Interviewer: The target is large ribosomal subunit protein uL24 from Ruthia magnifica subsp. Calyptogena magnifica: MKKIKLNDEVIIITGKNKDSTGAVIKVLDSKVLVEGLNLAKKHVRSNPNAGVTGGITEIEVPLAVSNVAIYNSATKKADRVGIRTNKDGIKERFFKSNNEVIV

The starting antibody Fv, numbered sequentially along each chain, is: VH: EVTLKESGPALVKPTQTLTLTCTFSGFSRPASSGIFGWIRQPPGKALEWLANIYPKNFKNYNPSLKNRLTISKDTSKNQVVLTMTNMDPVDTATYYCARVRPRSLAVWGQGTMVTVSS VL: DIQMTQSPSSLSASVGDRVTITCLASEDIEERLAWYQQKPGKAPKLLIYAADNLQSGVPSRFSGSGSGTDYTLTISSLQPEDFATYYCQQGFLPPWTFGGGTKVEIK

Predicted complex (target, then binder):
Amino acid sequence: MKKIKLNDEVIIITGKNKDSTGAVIKVLDSKVLVEGLNLAKKHVRSNPNAGVTGGITEIEVPLAVSNVAIYNSATKKADRVGIRTNKDGIKERFFKSNNEVIV
Amino acid sequence: EVTLKESGPALVKPTQTLTLTCTFSGFSRPASSGIFGWIRQPPGKALEWLANIYPKNFKNYNPSLKNRLTISKDTSKNQVVLTMTNMDPVDTATYYCARVRPRSLAVWGQGTMVTVSS
Amino acid sequence: DIQMTQSPSSLSASVGDRVTITCLASEDIEERLAWYQQKPGKAPKLLIYAADNLQSGVPSRFSGSGSGTDYTLTISSLQPEDFATYYCQQGFLPPWTFGGGTKVEIK
């Protein structure tokens, strides 16, 4: 079970984007895309035949997973992910700081 | 529970500038971290995405409306503002603001109808 | 711009029917596909995000599937409150674009 999953709220813990939060929109092997963070310009070529206007668009660039942590909105801090088995025998993730389930 | 409400004029004249304000509440984190969008829907027609505003003031606009749209965020008032210049009757629509998460419009305001006519 | 072609544009169905609506993207959108329900005079409501994830509070009779360019919304047993217009939307690359809508009407 991965500790950081699609749709998790994460916080950036190192680098120029430090302390920014956002939702995970893609999980790669050692990297993640976080919506609205680590944006860079992409030049989109125009293609009038396909209806593509072209121009410059801001898109997310992958971040190393070691540079993000799960964000605990209750404590408003970076947290660590624990894994435990619930009463139904299913593994679940939880915030180590307050034992709340990560949904 | 996040809620959103659009406000602005119901009627504008052609060539005027439209300013719409989206007021949001119920956020558990600072408004500066939220991603918001604007969408419109002409009567009886499909939805059209207009713009998103991201943290650190990054923005994406619908290029078909380039140079007519400005999106901004006032975190002190919990507001997102859309300005659209040179209004034309074809811009008559219901305008919605929405909370973006993730790559989708998770929470919508109720919408505000804007009619453009002389 | 990524074009979203939604079909059918309308359909008539009875309560209890299984309803399937399709959405075709003009290029691979990497499952950045959302489905919305809109009733007359109301704002759209998110049903499905990221192709197959059910939004909180949405009944389990709604499901999404697909990958690449081909996506499907399924209502397993249509209820009276499900008569509405449905839209797909890609969130892969700006400008974000919507399908033309599918109106589901009572037969």

Designer: All structures and effects on binding here are computed rather than measured, and they may be mistaken.

Interviewer: What does light-chain Pro94Ser do?

Designer: It comes out behind in the prediction, so the starting design remains the incumbent. This CDR-L3 proline rests against target Thr57, while the serine variant cannot be placed reliably on the target. The ring may help shape the loop, but there are no dependable new contacts to compare.

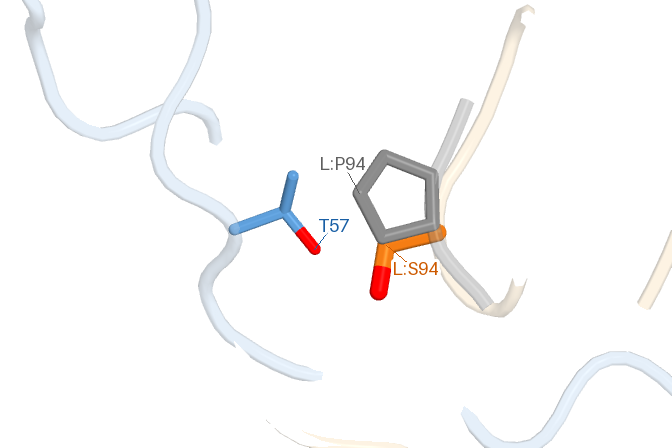
Light-chain Pro94Ser is overlaid on the earlier design's pose near target Thr57, with the old side chain gray, the new one orange and target residues blue. In every panel, a dashed line is a polar contact in that particular model; some don't hold up in repeat predictions, and the text doesn't count them.

Interviewer: How about heavy-chain Pro102His, in CDR-H3?

Designer: The calculation favors it, and it becomes the incumbent. Proline only grazes the target. Histidine lies against target Asn7 and hydrogen-bonds to it, while its backbone bonds to target Glu35. Proline has no backbone NH, so freeing that group plausibly helps. Elsewhere, heavy-chain Arg103 loses its packing against Glu35, and light-chain Tyr49 its packing against Asn7.

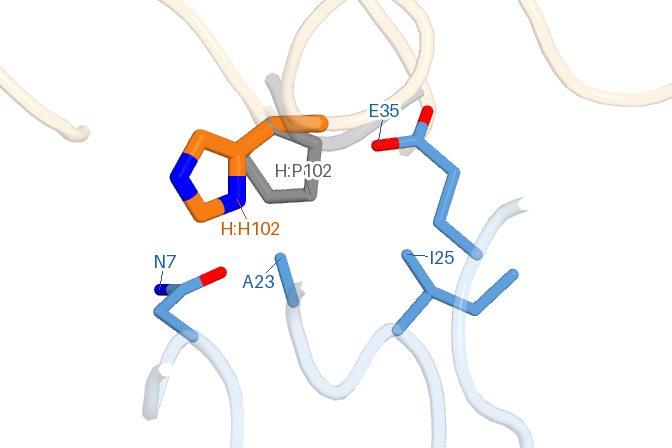
Heavy-chain Pro102His is shown with target Asn7, Ala23, Ile25 and Glu35.

Interviewer: What happens with heavy-chain Arg29Val and His102Val together?

Designer: The pair is predicted to boost binding, and both carry forward. In CDR-H1, position 29 trades a hydrogen bond to target Thr21 for packing against target Glu9 and Tyr71. Val102 gives up histidine's bond to target Asn7, but nestles among target Leu6, Asn7 and Ile25 and keeps the backbone bond to Glu35. Heavy-chain Ser33 now bonds to Thr21, and heavy-chain Arg101 to the Asn7 backbone. Better nonpolar fit is a reasonable inference, though neither mutation can be credited alone.

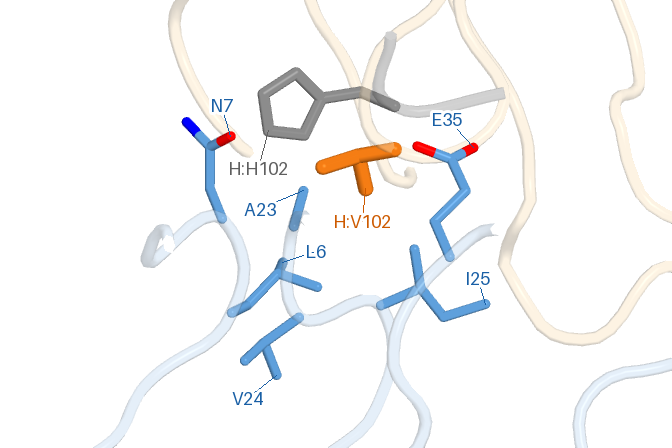
Heavy-chain His102Val is shown among target Leu6, Asn7, Ile25 and Glu35.

Interviewer: And heavy-chain Ile35Gly with Val102Ser?

Designer: That variant comes out far behind in the prediction and is dropped. Ile35, in CDR-H1, leans on target Glu35, whereas glycine makes no lasting contact. Ser102 keeps the backbone bond and hydrogen-bonds to target Asn7, but loses valine's packing. Heavy-chain Tyr54 gains contact with Glu35, apparently too little to compensate, and heavy-chain Lys56 loses its bond to target Asn17.

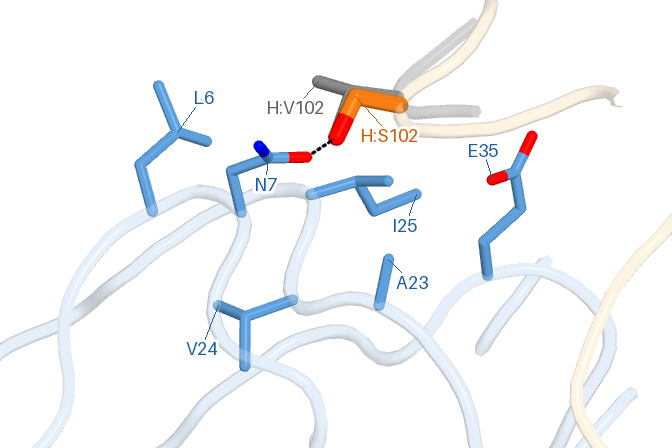
Heavy-chain Val102Ser, from the double mutation, is shown with target Leu6, Asn7, Ile25 and Glu35.

Interviewer: What does heavy-chain Val102Ser do alone?

Designer: It is predicted to be deleterious, so valine stays. Serine again bonds to target Asn7 and Glu35 but gives up the packing against Leu6, Asn7 and Ile25. Heavy-chain Arg101 and light-chain Tyr49 also lose hydrogen bonds to Asn7. This patch seems to value nonpolar bulk over a small hydroxyl group. The setback is smaller than with the pair, suggesting that removing heavy-chain Ile35 adds its own cost.

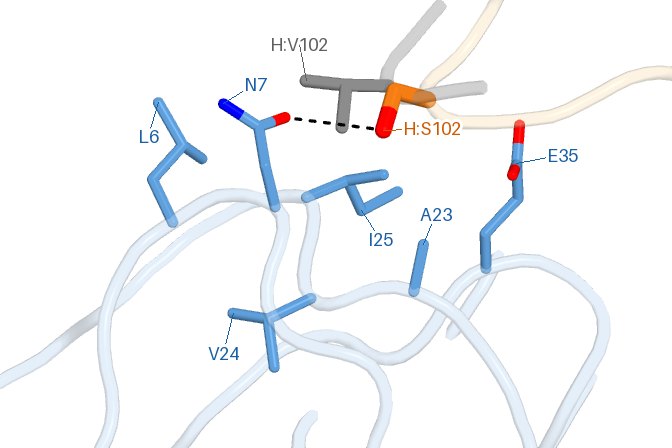
Heavy-chain Val102Ser alone is shown with target Leu6, Asn7, Ile25 and Glu35.

Interviewer: How does heavy-chain Phe58Lys fare, in CDR-H2?

Designer: It comes out ahead in the prediction and is the new incumbent. Phenylalanine sits against target Leu39 and Glu58, while lysine forms a salt bridge with that glutamate. A positive charge probably suits the acidic neighbor better than an aromatic ring does, even though heavy-chain Tyr54 loses contact with target Gly36.

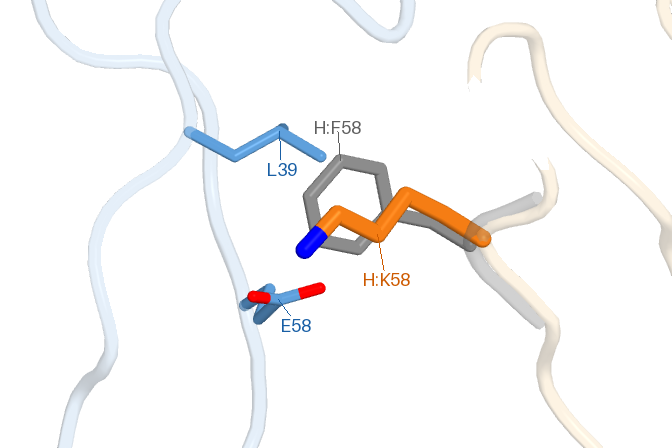
Heavy-chain Phe58Lys is shown beside target Leu39 and Glu58.

Interviewer: What about light-chain Tyr49Phe, in the framework?

Designer: It is predicted to be neutral, and the incumbent stands. Removing the hydroxyl removes the hydrogen bond to target Asn7. The ring still meets Asn7, though no longer target Leu6. The heavy-chain Lys58 salt bridge also disappears, while heavy-chain Tyr54 and Pro55 gain packing around target Gly36, so losses and gains may cancel.

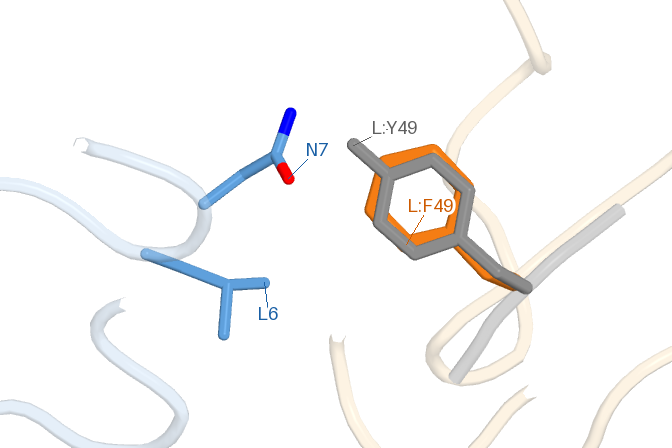
Light-chain Tyr49Phe is shown beside target Leu6 and Asn7.

Interviewer: What follows from heavy-chain Arg101Gly?

Designer: The calculation strongly disfavors it, so arginine stays. This CDR-H3 residue forms a salt bridge with target Glu9, hydrogen-bonds to both the side chain and backbone of target Asn7, and lies across target Ala23. With glycine, no trustworthy model of the complex emerges. That suggests the arginine anchors the interface.

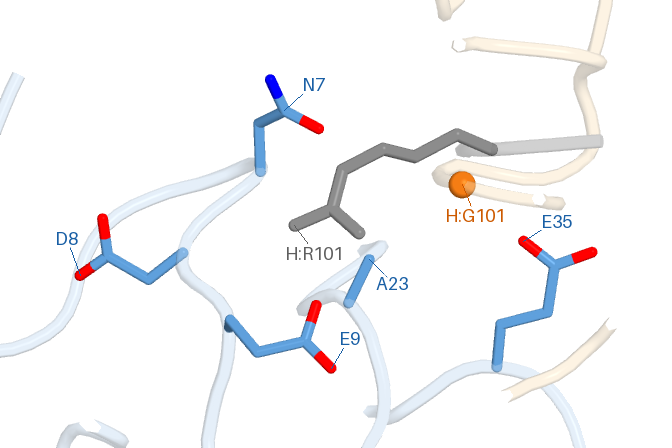
Heavy-chain Arg101Gly is shown with target Asn7, Asp8, Glu9, Ala23 and Glu35.

Interviewer: And heavy-chain Ser33Asp, in CDR-H1?

Designer: It comes out level in the prediction and is not kept. Serine already touches and hydrogen-bonds to target Thr21. Aspartate does the same, adding a bond to the Thr21 backbone and contact with target Ser20. The cost of stripping water from a carboxylate may offset those additions.

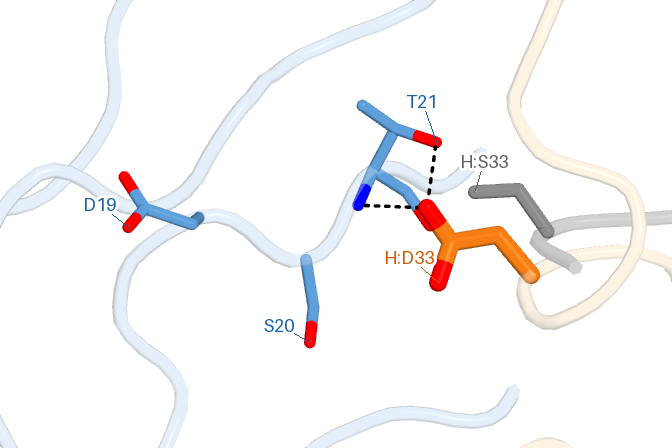
Heavy-chain Ser33Asp is shown near target Asp19, Ser20 and Thr21.

Interviewer: What about heavy-chain Gly34Leu combined with light-chain Arg32Tyr?

Designer: Together they are predicted to be beneficial, and both enter the incumbent. In CDR-L1, Arg32 only skims the target, whereas tyrosine lies against target Ile25 and Lys26 and hydrogen-bonds to the Ile25 backbone. Light-chain Glu30 gains a salt bridge with Lys26, perhaps helped by the removal of a nearby positive charge. Heavy-chain position 34 makes no steady target contact as glycine or leucine. Leucine could still influence the shape of CDR-H1, so the credit remains with the pair.

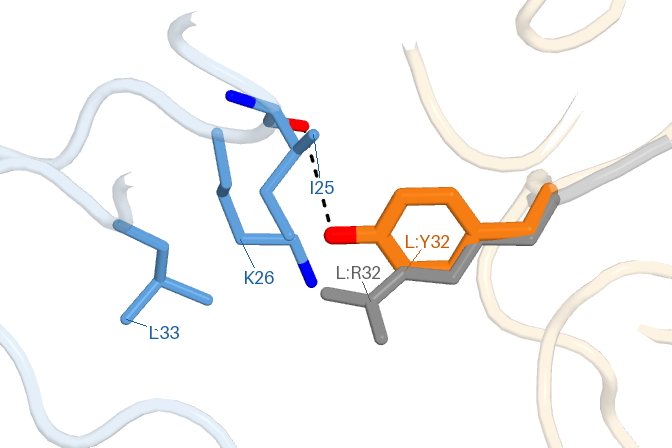
Light-chain Arg32Tyr is shown with target Ile25, Lys26 and Leu33.

Interviewer: How does light-chain Leu93Ala compare?

Designer: Predicted binding is essentially unchanged, and leucine remains. This CDR-L3 side chain just brushes target Thr57, and alanine has no persistent contact, so there seems little to lose.

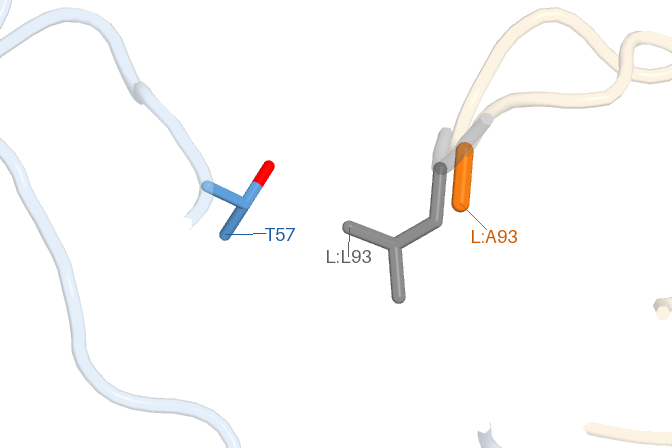
Light-chain Leu93Ala is shown near target Thr57.

Interviewer: What is the effect of heavy-chain Arg103Ile, in CDR-H3?

Designer: It is predicted to diminish binding and is set aside. Isoleucine preserves the packing against target Ile25 and the backbone bond to target Glu35, but cannot replace the salt bridge with target Glu60. The missing charge is a likely cause, although the heavy-chain Lys58 salt bridge and the light-chain Tyr32 hydrogen bond vanish too.

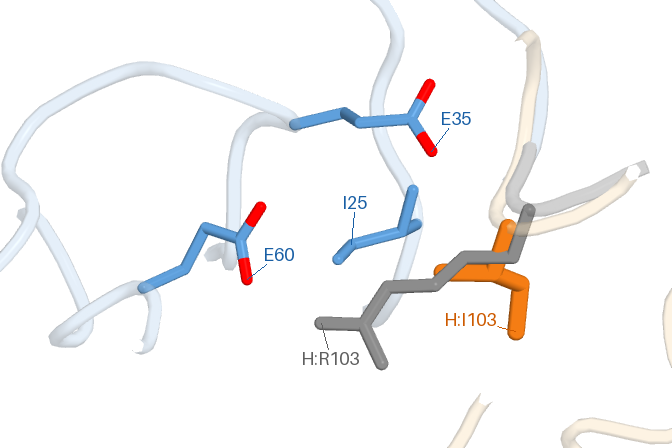
Heavy-chain Arg103Ile is shown with target Ile25, Glu35 and Glu60.

Interviewer: And heavy-chain Arg101Trp with light-chain Pro94Tyr?

Designer: This variant falls far behind in the prediction, and neither mutation is kept. Tryptophan covers target Glu9, Gly22 and Ala23 and still hydrogen-bonds to target Asn7, but loses the Glu9 salt bridge and the bond to the Asn7 backbone. Light-chain Pro94 has no steady contact in this incumbent, and tyrosine scarcely reaches target Thr57. Given the glycine result, losing arginine probably matters, though the pair leaves each mutation's share unknown.

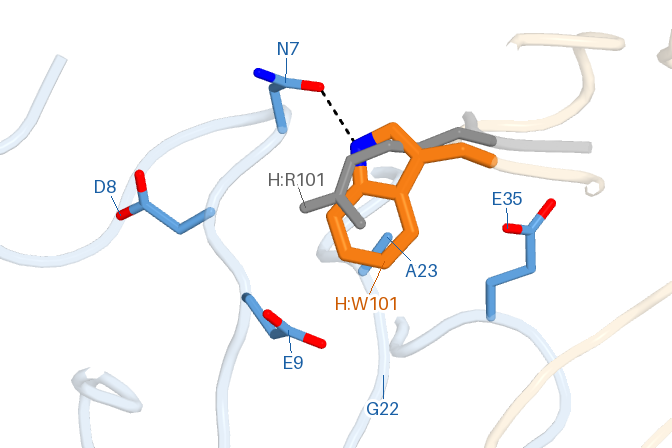
Heavy-chain Arg101Trp is shown with target Asn7, Glu9, Gly22 and Ala23.

Interviewer: What does heavy-chain Ser28Thr change?

Designer: The calculation has no clear preference, so serine stays. Either residue at this CDR-H1 position makes only glancing contact with target Tyr71 and Ser73, and the extra methyl appears to find little to engage.

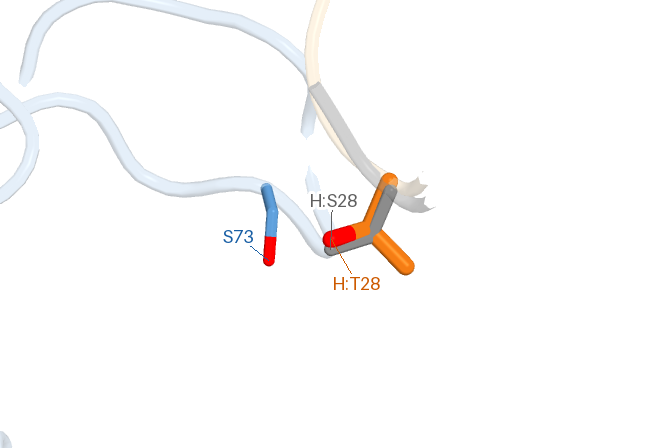
Heavy-chain Ser28Thr is shown near target Ser73.

Interviewer: How about light-chain Glu30Asp?

Designer: It is predicted to be neutral, leaving the incumbent in place. Both acids form a salt bridge from CDR-L1 to target Lys26, whose flexibility presumably accommodates the shorter side chain.

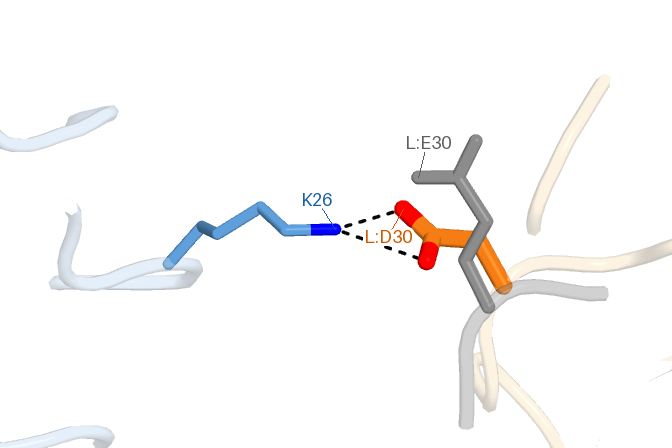
Light-chain Glu30Asp is shown beside target Lys26.

Interviewer: Which design is best overall?

Designer: The incumbent carrying heavy-chain Arg29Val, Gly34Leu, Phe58Lys and Pro102Val, plus light-chain Arg32Tyr. It comes out far ahead of the start in the prediction, with a confidently modelled interface.

Its sequence is: VH: EVTLKESGPALVKPTQTLTLTCTFSGFSVPASSLIFGWIRQPPGKALEWLANIYPKNKKNYNPSLKNRLTISKDTSKNQVVLTMTNMDPVDTATYYCARVRVRSLAVWGQGTMVTVSS VL: DIQMTQSPSSLSASVGDRVTITCLASEDIEEYLAWYQQKPGKAPKLLIYAADNLQSGVPSRFSGSGSGTDYTLTISSLQPEDFATYYCQQGFLPPWTFGGGTKVEIK

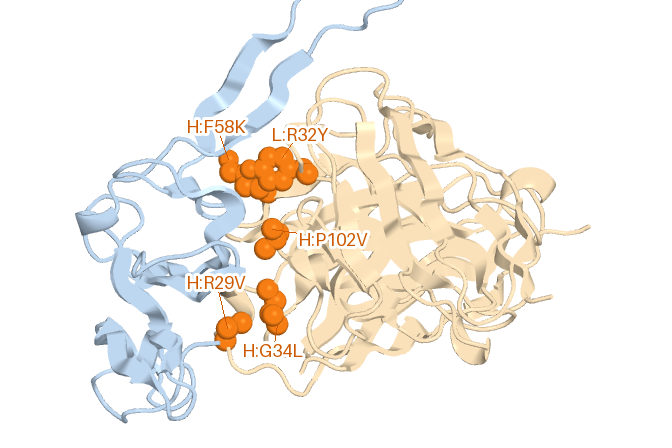
The whole final complex is shown with the target pale blue, the binder pale orange and side chains that differ from the start as orange spheres.

Interviewer: What does this target want from a binder?

Designer: The predictions favor positive side chains facing its glutamates: heavy-chain Arg101 at target Glu9, heavy-chain Arg103 at target Glu60 and heavy-chain Lys58 at target Glu58. Between the arginines, they favor a compact nonpolar residue such as valine, fitting against target Leu6, Asn7 and Ile25 while its backbone bonds to target Glu35. The bulk of heavy-chain Ile35 also appears useful beside that glutamate.

Around this core, the favored design has light-chain Tyr32 against target Ile25 and Lys26, and heavy-chain Val29 against target Glu9, though each is supported only as part of a pair. Either acid serves at light-chain position 30. The mutations tried at heavy-chain 28 and 33 and light-chain 49 and 93 make little difference.

The predictions argue against giving up either CDR-H3 arginine, placing proline or serine at heavy-chain 102, or placing serine at light-chain 94, and probably against trimming heavy-chain Ile35 to glycine.